Client: The target is an HdeA/HdeB family protein from Betaproteobacteria, and the binder is a nanobody.

Target sequence: MRTLLLAVAACFAFHAHAADEPKKPPVTLDFRLEPGKIHEECMKLAKDQAKRFEWTSDTNIDFNVHYHKGQEAFYPFKANNRKAAKARFVADHADEYCWMWIAKKEPATVRGSIK

Starting design: QVQLVESGGGSVQAGGSLRLSCAASGNTSDILTYGWFRQAPGKEREGVAALNALDGKTYYADSVKGRFTVSLDNAKNTVYLQMNSLKPEDTALYYCAAAEEEILRGIFRPDWYDYWGQGTQVTVSA

Predicted structure:
């Protein structure tokens, strides 16, 4: 009977750690940029972790997904002068990846999600 | 829904050429990526060539670069794979695949594709 109580306590501790990290909620995108301004959504991804994202803009913008190694930036995706994207992204290594929207000469309203 | 139908497979001697076609029908305006995959007996399905339908950019496995060319005819909703300088190693069942998203990494991962054809056999004899 006393050994059964130890198994229950271990299950609680293990359950709490495993549940929260790998299933982050979707990021909802609904923001306005004045000309020349940027918006970033950054997140840590594990190797082989995938994200699906889509966005629309009422004006043309520049967009990228990037990460840093020291002072150098790397750009697995760029989509310049576009009003939309719908894509899948996979991290080929563990890092912090940033989705970045850049308003050009016109203000931009951007809507979408990163899941 | 999208349907994909491959054609143009057959038998050819090494050094020969074949042109595969993949006719897409249904909601084809939703397709943003096309891919060609192949599977030889006893091997896993592998990516061969792919095309981004928005900008026309093409991608090739190292084993086929310089020999194979993927192209899209938007008017016919048909993707082609021109296969030149064929080798016995190219013998496989060839599949057309399509996705409703741009694929930024892993363009040759089969699990990223939403629609698949039934395949067409290519046999290259020595």

How does the starting design sit on the target?

Consultant: Every structure and effect on binding here is a computed prediction, presumably reasonable but not measured. Numbering runs sequentially along each chain, without an antibody scheme.

The binder lays its CDR3 loop along a target strand, with backbone hydrogen bonds from E102 to target K86 and R88, and from L104 to target R88. Salt bridges join binder E101 to target R52 and R88, binder E102 to target R82, binder D114 to target R88, and binder R105 to target D92. Binder L104 nestles against target F53, F77 and F89, while binder W112 rests on target A50, R88 and V90.

Client: How would you categorise R to W at position 105, in CDR3?

Consultant: Affinity-reducing, by prediction. The arginine lies against target V90 and pairs with target D92. Tryptophan is bulky and cannot form that salt bridge, but this design has no reliable pose, so the cause is uncertain. The starting design stays.

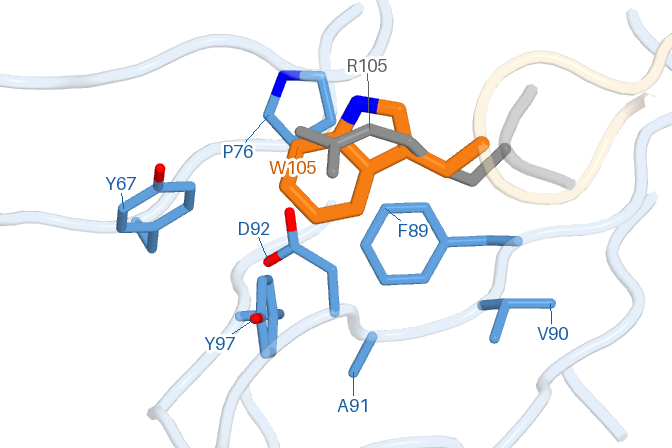
R to W at position 105 near target P76, V90 and D92, with the old side chain gray, the new one orange and target residues blue. In every panel, a dashed line is a polar contact in that particular model; the text follows the consensus of the predictions, so the two can differ.

Client: Does E to Q at position 101, also in CDR3, hurt or help binding?

Consultant: It is predicted to hurt badly. The glutamate bridges target R52 and R88, and with glutamine the binder finds no convincing placement. Since glutamine is nearly the same size but neutral, the negative charge is probably what matters. E101 stays.

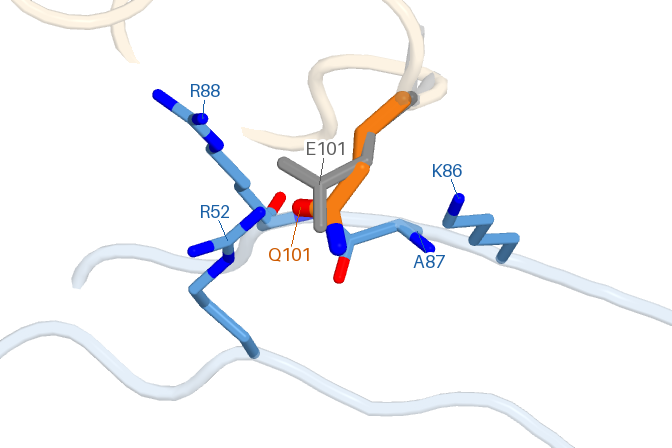
E to Q at position 101, overlaid on the earlier design's pose, with target R52, K86, A87 and R88.

Client: Does binding rise after L to E at position 32, in CDR1?

Consultant: No, predicted binding falls, so leucine stays. It only grazes target K86. A glutamate might seem a natural partner for that lysine, but no dependable pose emerges to support the pairing.

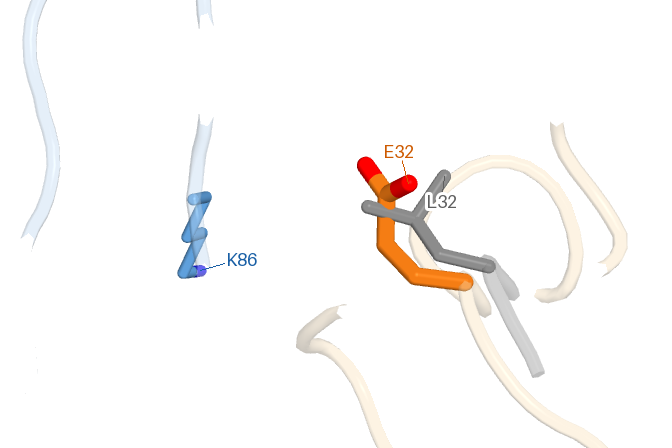
L to E at position 32, beside target K86.

Client: Hypothetically, would L to Y at position 32 make binding worse or better?

Consultant: Worse, as modelled, and again the placement is uncertain. Both an acid and an aromatic ring fall short of leucine, whose faint contact with target K86 does not explain the preference. The starting design remains the best so far.

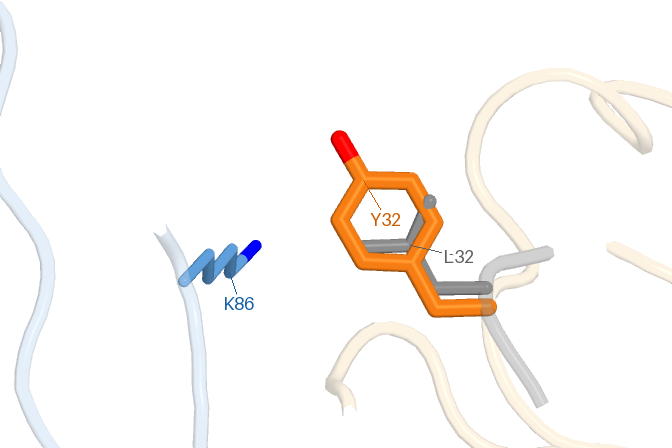
L to Y at position 32, beside target K86.

Client: Is L to V at position 54, in CDR2, likely to make the binder stickier?

Consultant: Yes, it is predicted to be stickier, and this becomes the best design so far. Leucine and the smaller valine both just brush target R82, so the contacts leave the gain unexplained.

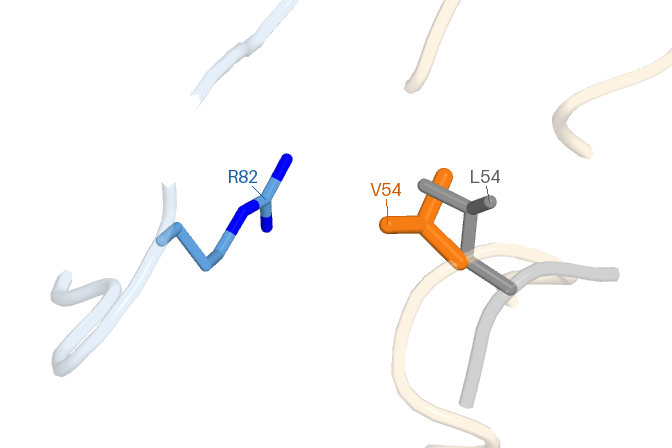
L to V at position 54, beside target R82.

Client: Does binding get worse or better with L to I at position 104, in CDR3?

Consultant: Better, the prediction says, and I104 is carried forward. Isoleucine keeps the contacts with target F53, F77, A87 and F89 and the backbone bond to target R88, though it stops packing against that arginine. It branches closer to the backbone than leucine, which may suit an extended segment paired with a strand.

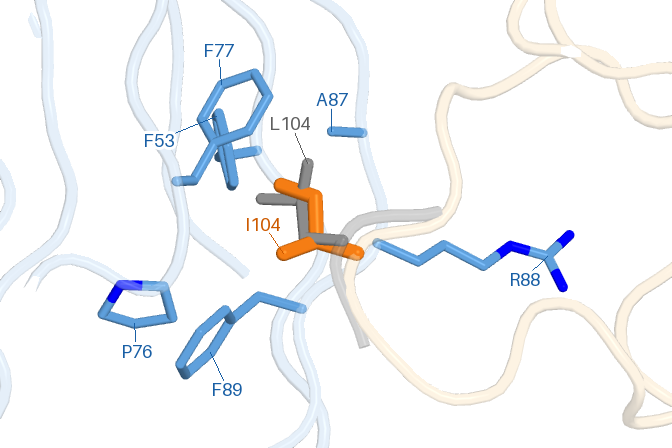
L to I at position 104, among target F53, F77, A87, R88 and F89.

Client: Which category fits E to R at position 101?

Consultant: Strongly affinity-reducing, as computed. The salt bridges to target R52 and R88 give way to an unresolved pose. Arginine presumably puts a positive charge beside two others, and together with the glutamine result this argues for an acid here. E101 is kept.

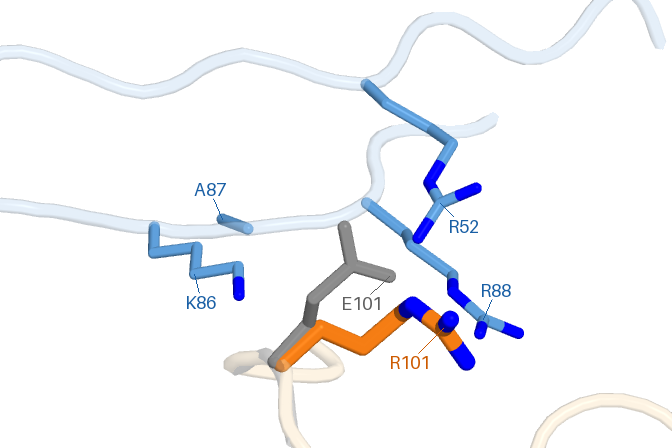
E to R at position 101, overlaid on the earlier design's pose, with target R52 and R88.

Client: Does G to S at position 106, in CDR3, help or hurt?

Consultant: Neither, with predicted binding about the same. Glycine has no consistent contact with the target, and serine only skims target V90, apparently too lightly to matter. The best design so far keeps glycine.

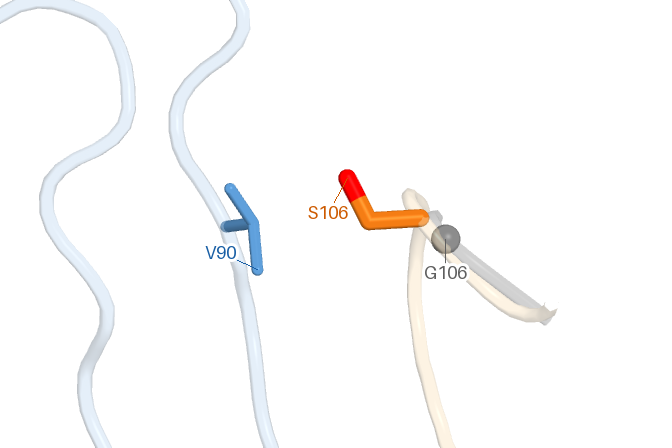
G to S at position 106, beside target V90.

Client: Does binding rise with R to G at position 105?

Consultant: Yes, it rises in the prediction, and G105 joins V54 and I104. Going into this design, the arginine leans on target P76 and forms a salt bridge with target D92. Glycine gives up both and merely grazes target V90, while binder I104 loses touch with target F53 and A87.

Lost contacts do not explain a gain. Perhaps a small, flexible residue lets the loop settle more comfortably, which would also fit tryptophan's poor showing.

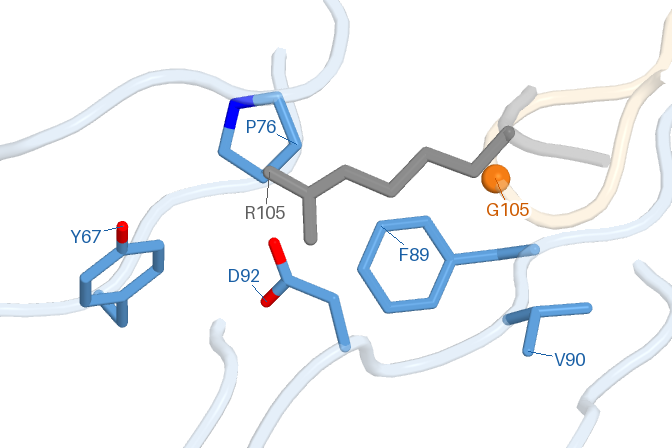
R to G at position 105, near target P76, V90 and D92.

Client: Would E to L at position 102, in CDR3, make this a worse or better binder?

Consultant: Far worse, by prediction, so E102 stays. Leucine keeps the contact with target A87 and reaches target F77, and binder E101 gains packing against target R52. However, the salt bridge to target R82 and the backbone bond to target K86 disappear. Extra nonpolar contact seems a poor exchange for those polar links.

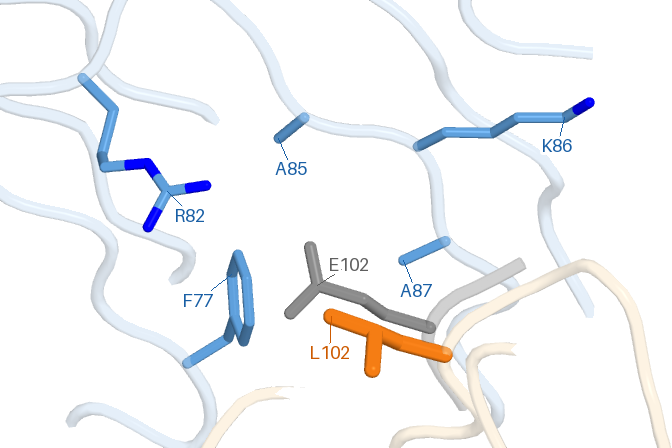
E to L at position 102, with target F77, R82, K86 and A87.

Client: Are I to D at position 104 and D to V at position 114, together in CDR3, likely to make it stickier?

Consultant: No, it is expected to be much less sticky, and neither is kept. In the best design so far, I104 sits against target P76, F77 and F89, with backbone bonds to target R88 and V90, while binder D114 hardly reaches target R88. The new design has no trustworthy pose. Burying a charge among aromatic rings is a plausible cost, but the two substitutions cannot be separated.

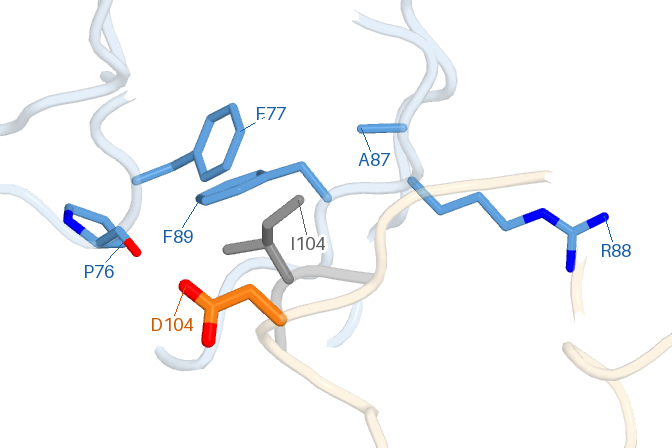
I to D at position 104, overlaid on the earlier design's pose, with target P76, F77 and F89.

Client: Can you tell me whether binding gets worse or better with I to F at position 104 plus D to Y at position 111, both in CDR3?

Consultant: Much worse, according to the prediction, so both are dropped. Phenylalanine retains the backbone bonds and target F77, but trades target P76 and F89 for A87. Binder position 111 only brushes target R88 with either residue. The ring may fit the patch poorly, though the tyrosine could also be responsible.

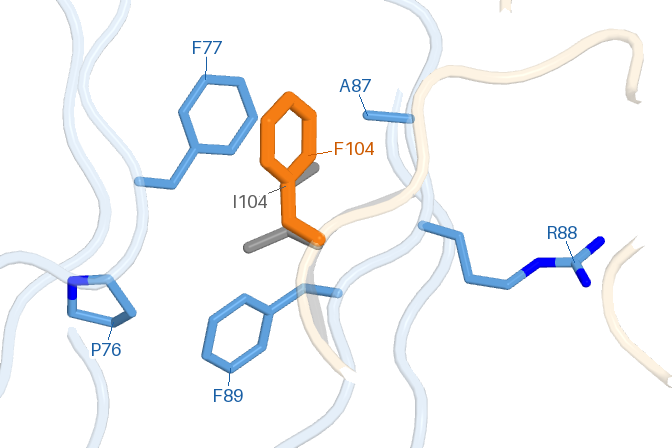
I to F at position 104, among target P76, F77, A87 and F89.

Client: How would you categorise G to S at position 106 combined with I to P at position 107, in CDR3?

Consultant: Affinity-enhancing, as modelled, and both enter the best design so far. Serine now rests on target V90, where glycine has no lasting contact, and position 107 makes no steady contact either way. Binder I103 gains target R88, while binder E101 loses target A87 and binder W112 loses target A50.

Proline may stiffen the loop usefully. Still, the neutral result for serine alone comes from a design with R105, so neither substitution can take sole credit.

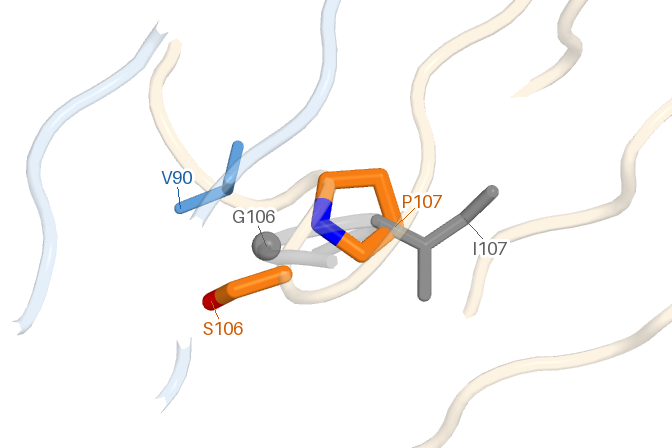
G to S at position 106 and I to P at position 107, with target V90.

Client: Does S to N at position 106 hurt or help?

Consultant: Neither, as far as the prediction shows, so serine stays. Both small polar side chains lie against target V90. Binder W112 regains target A50 while binder I103 lets go of target R88, shifts that may offset each other.

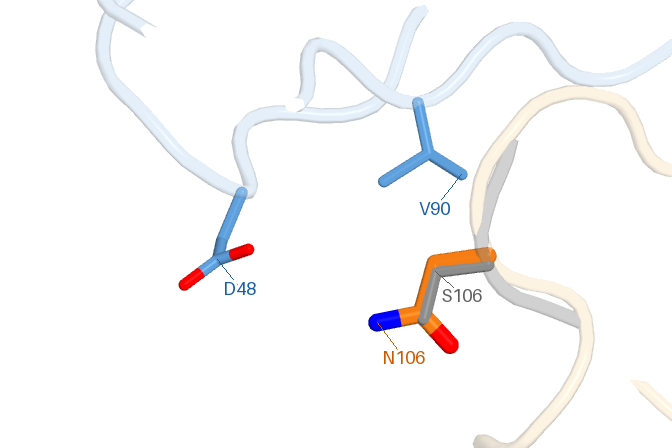
S to N at position 106, with target D48 and V90.

Client: Does binding rise after E to I at position 102?

Consultant: No, computed binding falls sharply, and glutamate is retained. Isoleucine holds on to target A87 and the backbone bond to target R88, but loses the salt bridge to target R82 and the backbone bond to target K86. Binder E101 also slips off that lysine. Leucine forfeits the same polar links, which suggests they are central to this position.

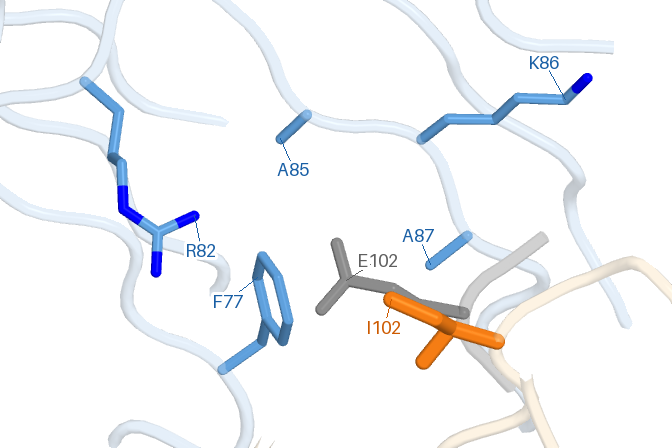
E to I at position 102, with target F77, R82, K86 and A87.

Client: Would I to L at position 104, restoring the starting residue, make binding worse or better?

Consultant: Far worse, as predicted, so I104 stays. Leucine keeps isoleucine's contacts and backbone bonds, and adds packing against target F53, A87 and R88. Elsewhere, binder E101 regains target A87, but binder I103 loses target R88 and binder S106 loses target V90. Leucine may gain its contacts at its neighbours' expense. Isoleucine is preferred in both comparisons, despite touching less of the target.

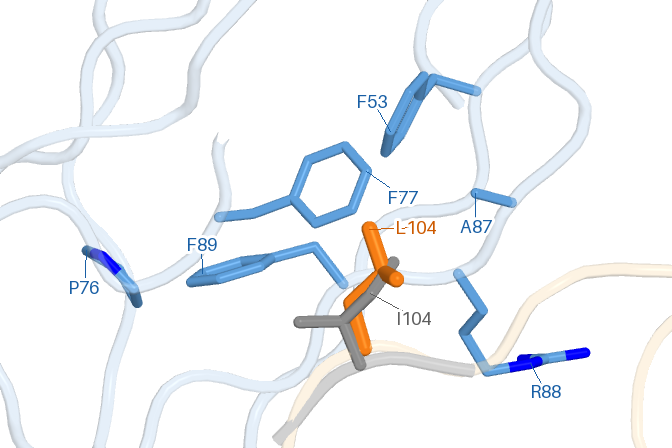
I to L at position 104, among target F53, F77, A87, R88 and F89.

Client: Which design is best overall?

Consultant: The one carrying V54, I104, G105, S106 and P107. It is predicted to bind far better than the start, with a confidently modelled interface.

Final design: QVQLVESGGGSVQAGGSLRLSCAASGNTSDILTYGWFRQAPGKEREGVAALNAVDGKTYYADSVKGRFTVSLDNAKNTVYLQMNSLKPEDTALYYCAAAEEEIIGSPFRPDWYDYWGQGTQVTVSA

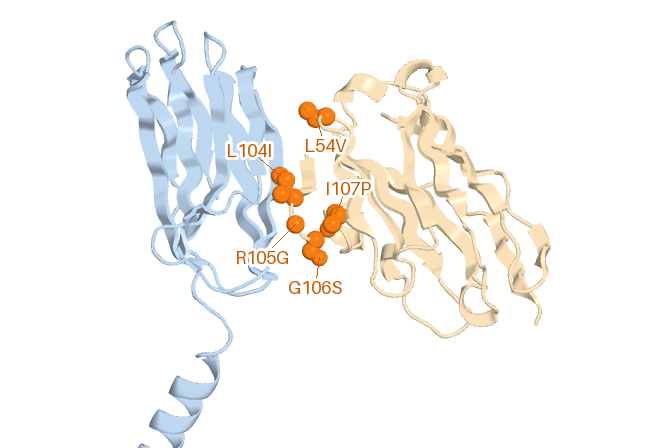
The whole final complex, with the target pale blue, the binder pale orange and side chains that differ from the start as orange spheres.

Client: What does this target want from a binder?

Consultant: The predictions favor a CDR3 that pairs its backbone with target K86, R88 and V90 through binder positions 102 and 104. They favor glutamate at 101 for target R52 and R88, glutamate at 102 for target R82, and isoleucine at 104 against target F77 and F89. Binder I103 and W112 pack against target R88, with W112 also covering target V90.

Around that core, they favor glycine at 105, serine or asparagine at 106 alongside proline at 107, and valine at 54. They argue against removing either glutamate's charge, returning to leucine at 104, placing tryptophan at 105, or putting glutamate or tyrosine at 32. Aspartate and phenylalanine at 104 also look unpromising, though each appears only with a second substitution.